Q: How does a nanobody grip a helical surface where hydrophobic side chains lie among charged ones? The target is a DUF465 domain-containing protein from a Candidatus Bathyarchaeota archaeon.
Target sequence: MSALMAGDKRVEREYRRLLKERDRLVDELRDLKKRYEKGEMDEETYQRNRYDLERRIVEVMDRITQLKFLLGAG
Starting nanobody: QVQLQESGGGSVQPGGSLTLSCAASGYTGRVLAMGWFRQAPGKENEGVAAISASGGSTTYADSVKGRFTISRDNAKDTVYLRMNSLKPEDTAIYYCASSFFFSLDSSEYSYWGQGTQVTVSS

Predicted complex (target, then binder):
């Protein structure tokens, strides 16, 4: 396998890992909302934690886009 | 950063049609529900239509049911609002928005476009 093909496989593995991480974080966000709707936290705490989770998801999505570009699909 | 850009607004006569587009730059990943909202002068922001991340579910305000259709093309990261049988009451700035939760409630939406003007008058 050429070095270019080996590099592509490492980028592809990281890309797939990030997709899983994105899905995991989205699940955490949905759980946070369920807990808030059950009255388990006040609105200020919910909004702060929601903001932090959403920011982390966007950061992962930005990285996914960067890796997708490197894989040549744009 | 999720960035949204609306297009397709303009002026039409009553009974006319317009199609609005919302392009999501920077990727939405099929994890974001999308909505169209509108604000007319002197009125509060009103949910118009929303579509789930997969595109499998849609919902509409009663005032637009049967006239407006929301759709999405996830390969292009674009959401559309086809507006038929337009009335003067539909005159407003229309905003595209995205959320991790499917809803017509504007408070659930975290990412917003800049808006596009739709004017319906003779």
């Amino acid at each position: 396998m050429s070095a270019l093909m080996a590099g592509d496989k490492r980028v592809e593995r990281e890309y797939r890992r990030l997709l899983k991480e994105r899905d995991r974080l989205v699940d955490e966000l949905r759980d946070l909302k369920k807990r808030y709707e059950k009255g388990e936290m006040d609105e200020e705490t919910y909004q702060r934690n929601r903001y932090d989770l959403e920011r982390r998801i966007v950061e992962v999505m930005d990285r996914i886009t960067q890796l997708k570009f490197l894989l040549g699909a744009g | 950063q999720v960035q949204l850009q609306e297009s397709g607004g303009g002026s039409v006569q009553p009974g006319g049609s317009l199609t609005l587009s919302c392009a999501a730059s920077g990727y939405t990943g099929r994890v974001l529900a999308m909505g169209w909202f509108r604000q007319a002068p002197g009125k509060e922001n009103e949910g118009v239509a929303a579509i789930s991340a997969s595109g499998g579910s849609t919902t509409y305000a009663d005032s637009v049911k049967g006239r407006f259709t929301i759709s999405r093309d996830n390969a292009k990261d674009t959401v559309y609002l086809r507006m038929n049988s337009l009335k003067p009451e539909d005159t407003a700035i229309y905003y595209c928005a995205s959320s991790f939760f499917f809803s017509l409630d504007s408070s659930e939406y975290s990412y917003w476009g800049q808006g596009t003007q739709v004017t319906v008058s003779s």

A: It has to cover the nonpolar patches while accommodating the charges beside them. Initially, binder Y27, V31, F100 and F101 provide the packing, while binder E108 and S110 meet charged residues. Numbering runs sequentially along each chain. All structures and binding effects here are computed, not measured.

Q: Which way does the binder mutation F100L shift affinity?

A: Sharply downward, by prediction. In CDR3, F100 rests against target V26, L29, E54 and I57, and with leucine no reliable binding pose emerges. The smaller side chain probably cannot fill the space the ring covers.

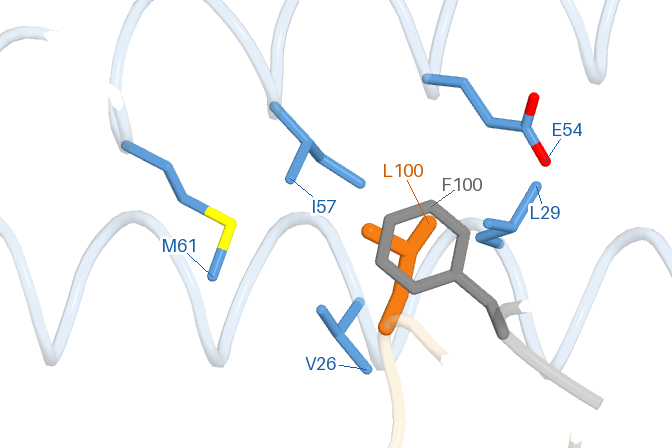
F100L beside target V26, L29, E54, I57 and M61, with the old side chain gray, the new one orange and target residues blue. Throughout, dashed lines are the polar contacts of just the one model drawn; the text follows the consensus of the predictions, so the two can differ.

Q: Does the R30S+E108D+Y109F mutant bind more tightly than the starting design?

A: Yes, it is predicted to. The shorter D108 keeps the salt bridge to target K33 and the backbone hydrogen bond to R50, though it loses the R50 salt bridge. F109 grazes R50, and binder position 30 has no steady contact either way. Binder F100 and S107 gain backbone hydrogen bonds to target R30 and R50 respectively, while F101 stops packing on R50. CDR3 may sit better, but no single mutation can take credit. This becomes the best design so far.

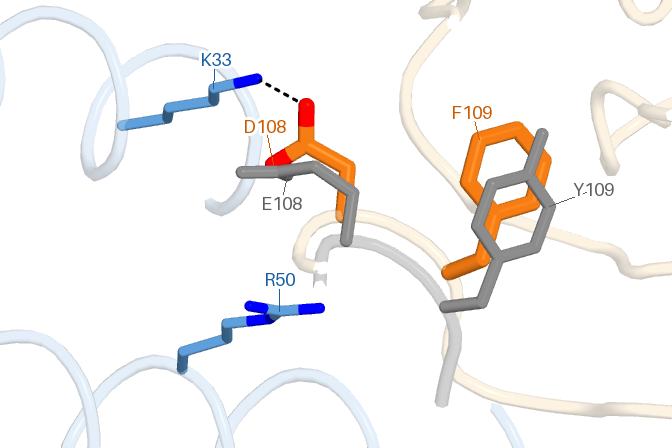
E108D and Y109F with target K33 and R50.

Q: Does Y27L+L32W improve binding?

A: No, predicted binding is far worse, with no dependable pose. In CDR1, Y27 packs against target M61 and L32 just brushes it. Losing one ring or crowding in another could each be responsible.

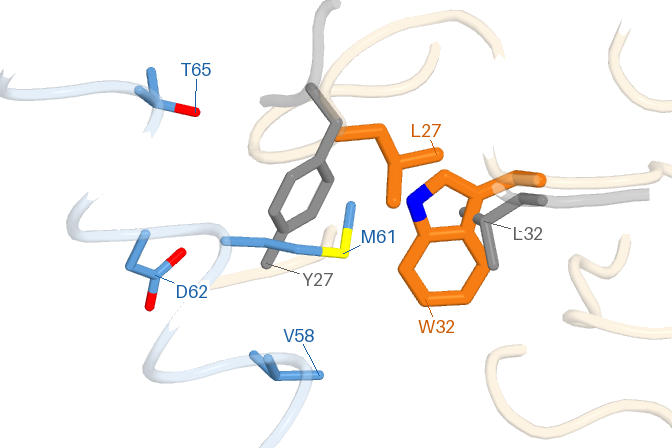
Y27L and L32W with target V58, M61, D62 and T65.

Q: After F100L in this newer background, how well does the nanobody bind?

A: Probably far less well. F100 now also reaches target M61, and leucine again leaves no credible pose. The repeat suggests that hydrophobicity alone is insufficient without the ring's size and shape.

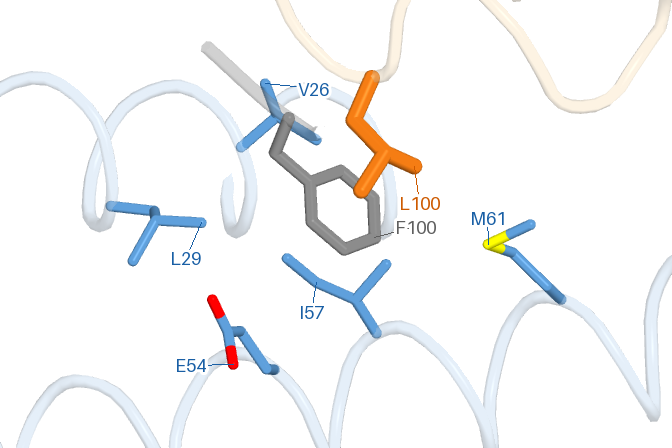
F100L among target V26, L29, E54, I57 and M61.

Q: Is it true that V31Y+S107N+F109I would impair recognition?

A: True, according to the prediction. Y31 adds target V26 to valine's packing on R22, N107 retains the backbone hydrogen bond to target R50, and I109 makes another. However, binder F100 loses its backbone bond to target R30, so the new contacts may come at the cost of CDR3's fit.

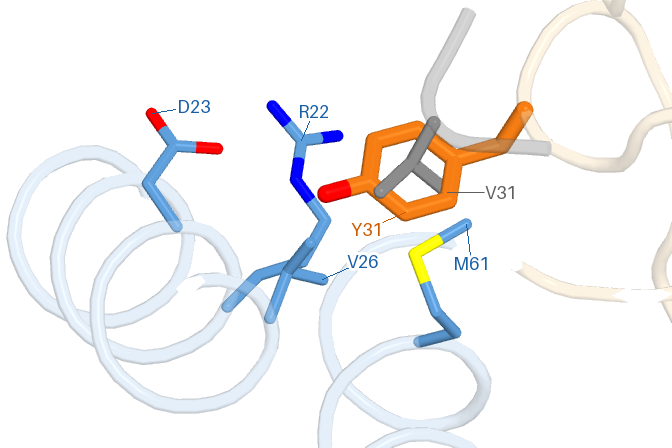
V31Y with target R22, D23, V26 and M61.

Q: Could S107D give a tighter hold?

A: Yes, the modelled hold is tighter, making this the best design so far. Serine and aspartate form the same backbone hydrogen bond to target R50, so the contacts do not explain the gain. Longer-range attraction to the target's basic residues or an effect on loop shape is possible.

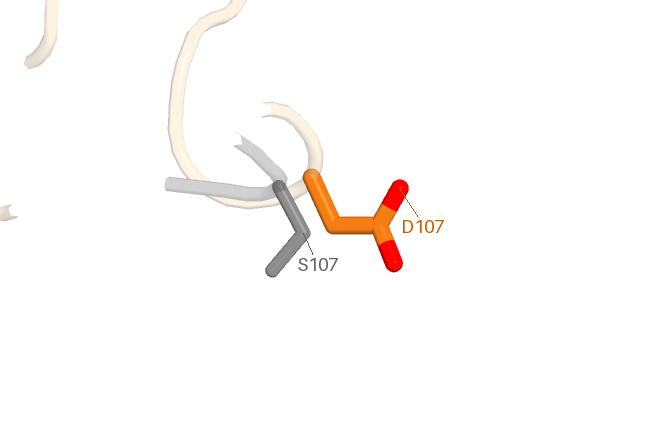
S107D, with no target residue close enough to be drawn.

Q: In which direction does A53S+D108E+S110D move affinity?

A: Steeply downward in the prediction, with no trustworthy pose. A53 in CDR2 has no steady contact, and the starting design accommodates E108. That casts suspicion on S110D: serine hydrogen-bonds to target R50 and E54, and aspartate would put a negative charge beside that glutamate.

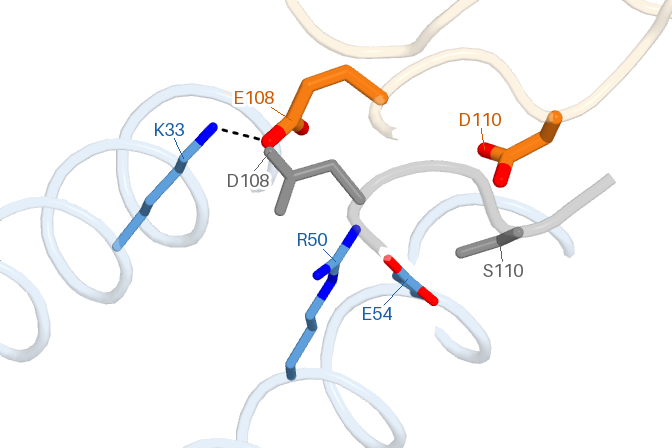
D108E and S110D with target K33, R50 and E54.

Q: Does G29S+Y111F bind more tightly than the best design so far?

A: No, it is expected to bind much less tightly. Binder position 29 stays off the target, and F111 grazes target V58 but loses tyrosine's light touch on E54. Binder F100 loses its backbone bond to target R30, and D108 and S110 lose hydrogen bonds to R50. Binder L32 gains packing on M61, and D105 pairs with target K33 but approaches the like-charged E37. Together, these small substitutions seem to shift the interface.

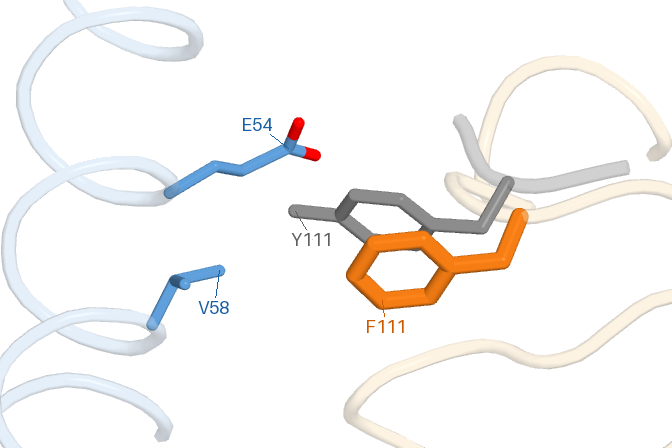
Y111F with target E54 and V58.

Q: Does G29W+D107Y improve binding?

A: No, computed binding is worse. W29 finds no steady partner. Y107 keeps the backbone bond to target R50 and adds hydrogen bonds to E43 and Q47, but binder F100 loses its bond to target R30 and F101 stops packing there. Peripheral gains apparently fail to repay central losses.

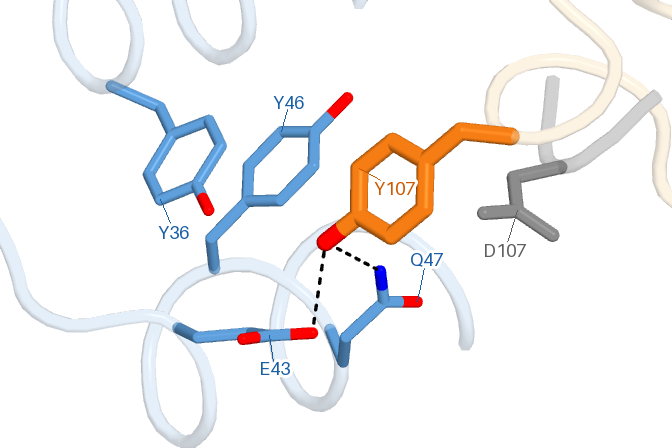
D107Y with target Y36, E43, Y46 and Q47.

Q: After T28N+V31I+D107E, how well does it bind?

A: Probably less well than before. N28 loses threonine's faint contacts with target R22 and K68, and I31 packs on R22 and M61 but no longer V26. E107 keeps the negative charge yet only skims target R50, without the backbone bond. Each conservative change gives something up, so the cause is unresolved.

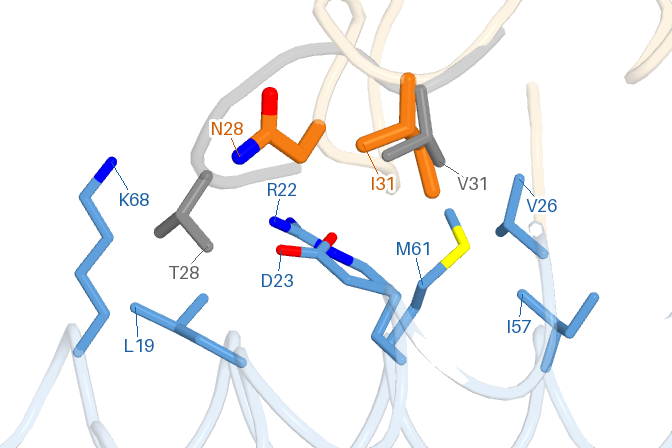
T28N and V31I with target L19, R22, D23, V26, I57, M61 and K68.

Q: Would V31P+D108E+F109Y impair recognition?

A: Yes, severely, by prediction, and no convincing pose forms. E108 and Y109 restore starting residues, which makes proline the likeliest cause. It replaces a valine lying against target R22, V26 and M61, and its constrained backbone could distort CDR1.

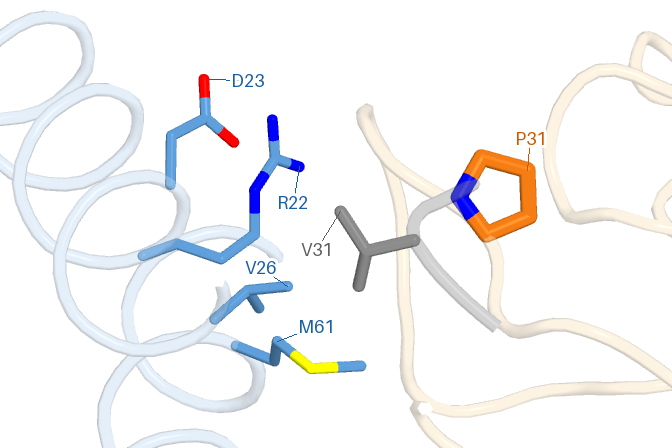
V31P, laid onto the earlier design's pose, with target R22, D23, V26 and M61.

Q: Could G26S+L32M tighten the hold?

A: Yes, a tighter hold is predicted, and this becomes the best design so far. S26 only brushes target T65, where glycine makes a backbone hydrogen bond, and M32 touches target M61 as lightly as leucine does. These contacts do not account for the improvement.

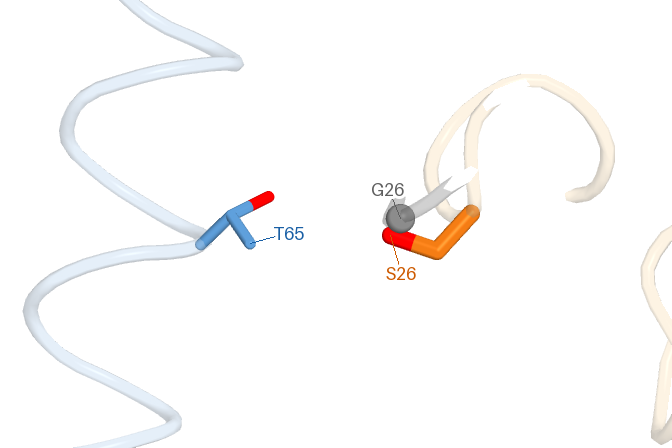
G26S with target T65.

Q: Which way does S26R+S110N+Y111D shift affinity?

A: Far downward, as computed, without a reliable pose. Arginine adds bulk near target T65, asparagine replaces the serine that bonds to target R50 and E54, and aspartate brings negative charge near E54. Any of these could contribute.

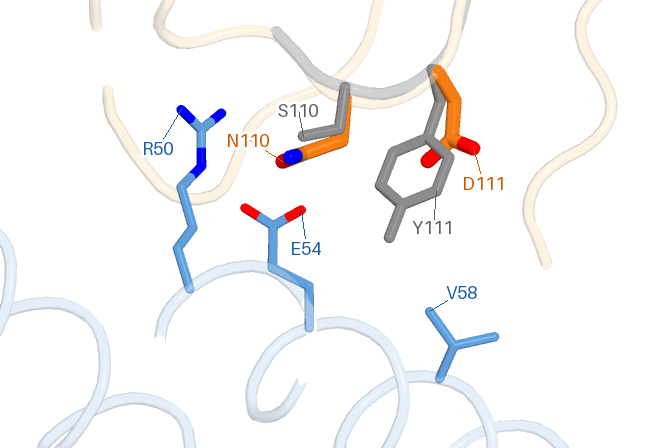
S110N and Y111D, laid onto the earlier design's pose, with target R50, E54 and V58.

Q: Does Y27F+D107N+Y111G bind more tightly than the best design so far?

A: No, predicted binding is much weaker. Y27 packs on target M61 and D62 and hydrogen-bonds to D62, whereas F27, lacking the hydroxyl, makes only glancing contacts. N107 keeps the backbone bond to target R50, but G111 has no steady contact and binder S110 loses its bond to R50. Both loops appear to loosen.

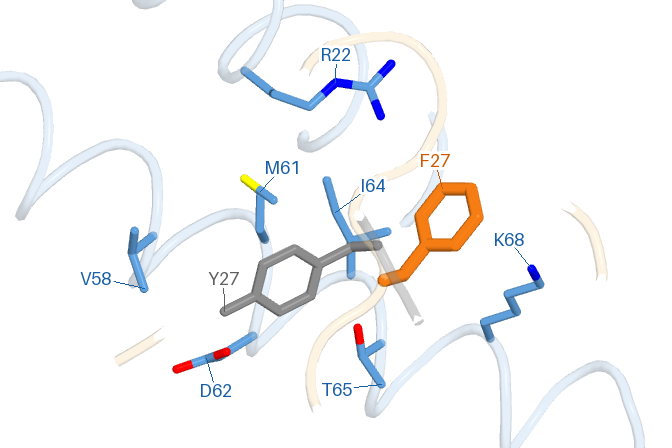
Y27F with target R22, V58, M61, D62, I64, T65 and K68.

Q: Does F100I+F101Y+S110L improve binding?

A: No, it is predicted to be far worse, with no credible pose. Isoleucine removes the ring at 100, and leucine cannot make serine's side-chain hydrogen bonds. Tyrosine adds a hydroxyl where F101 lies against target L29, R30, K33 and R50, though its own effect cannot be separated out.

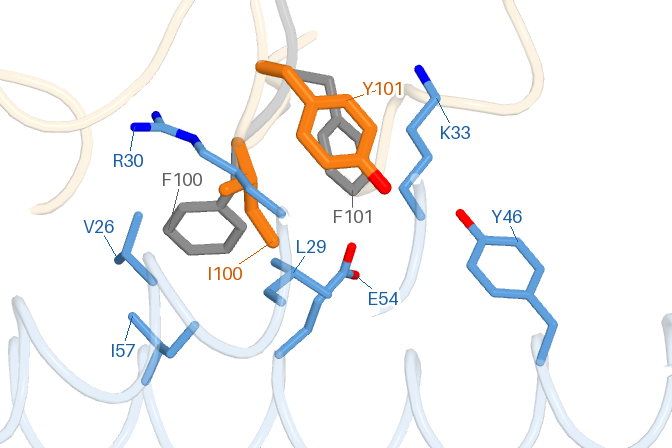
F100I and F101Y, laid onto the earlier design's pose, with target V26, L29, R30, K33, Y46, E54 and I57.

Q: After S110D+Y111G, how well does the nanobody bind?

A: Probably much less well, and no dependable pose appears. Aspartate again faces target E54, while glycine removes the ring near E54 and V58. The earlier Y111G mutant retains a pose, which is consistent with repulsion at 110 adding to the damage.

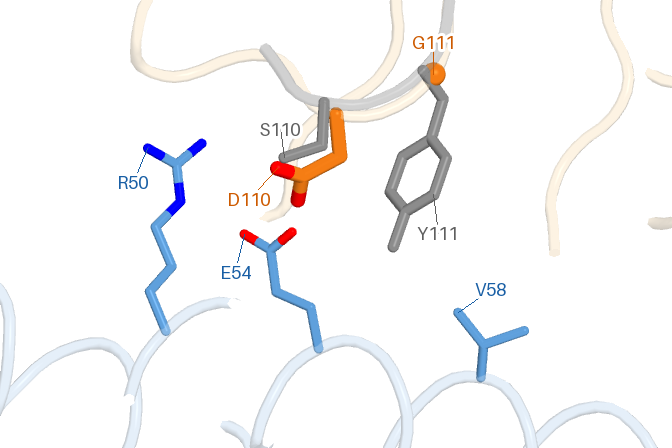
S110D and Y111G, laid onto the earlier design's pose, with target R50, E54 and V58.

Q: Is it true that D107N+D108G+S110A would impair recognition?

A: True, and the predicted loss is large. N107 has no steady contact, G108 keeps the backbone bond to target R50 but cannot pair with K33, and A110 merely grazes E54. Binder F100 also loses its bond to target R30. These polar side chains likely help anchor CDR3 together.

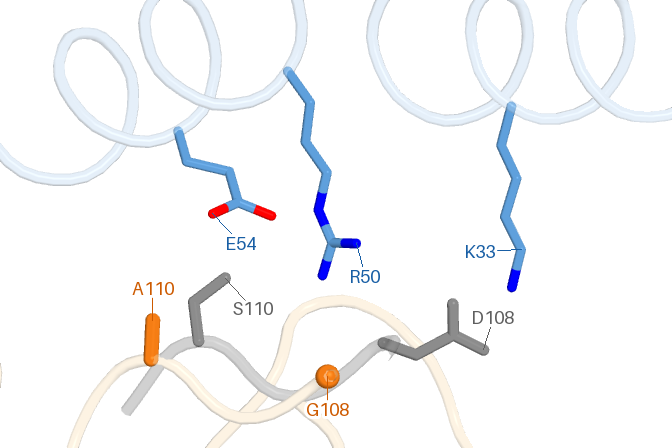
D108G and S110A with target K33, R50 and E54.

Q: Could Y27W+Y111R give a tighter hold?

A: No, the expected hold is looser. W27 still hydrogen-bonds to target D62 and packs on V58 and M61, while R111 only brushes V58 and forms no salt bridge with E54. Binder F100 loses its M61 packing and its bond to target R30, and F101 loses its R30 packing. The new side chains may displace CDR3.

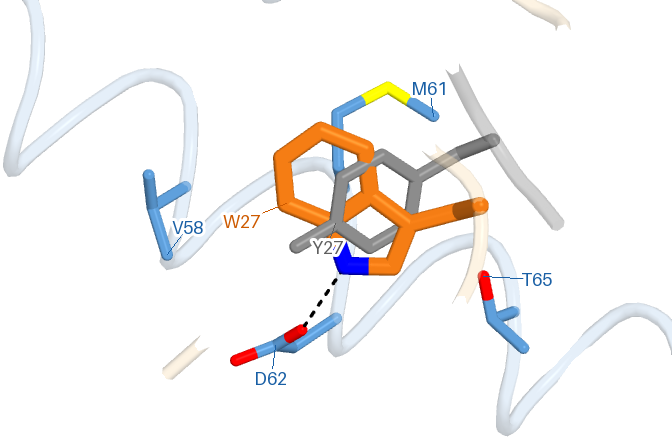
Y27W with target V58, M61, D62 and T65.

Q: Which design comes out best overall?

A: The one carrying G26S+R30S+L32M+S107D+E108D+Y109F, which has a confidently modelled interface and is predicted to bind far better than the start.
Final sequence: QVQLQESGGGSVQPGGSLTLSCAASSYTGSVMAMGWFRQAPGKENEGVAAISASGGSTTYADSVKGRFTISRDNAKDTVYLRMNSLKPEDTAIYYCASSFFFSLDSDDFSYWGQGTQVTVSS

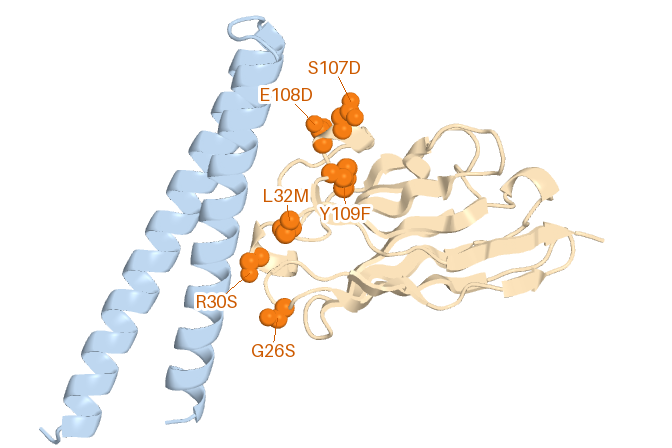
The final complex, with the target pale blue, the binder pale orange and side chains that differ from the start as orange spheres.

Q: What does this target want from a binder?

A: The predictions favor phenylalanine at binder position 100, covering target L29, E54, I57 and M61, with its backbone bonded to target R30. Beside it, F101 lies along target L29, R30, K33 and R50. In CDR1, they favor tyrosine at 27 to pack on target M61 and bond to D62, and a compact valine at 31 against target R22.

On the charged side, they favor aspartates at binder 107 and 108, both making backbone bonds to target R50 and the latter pairing with K33. Binder 110 suits a small, neutral serine that bonds to R50 and E54. Tyrosine 111 is worth keeping despite its light contact, since every mutant replacing it fares worse.

The predictions argue against leucine at 100 most directly. From combined mutations, they also caution against proline at 31, negative charge beside target E54, and peripheral contacts gained at the expense of the two phenylalanines.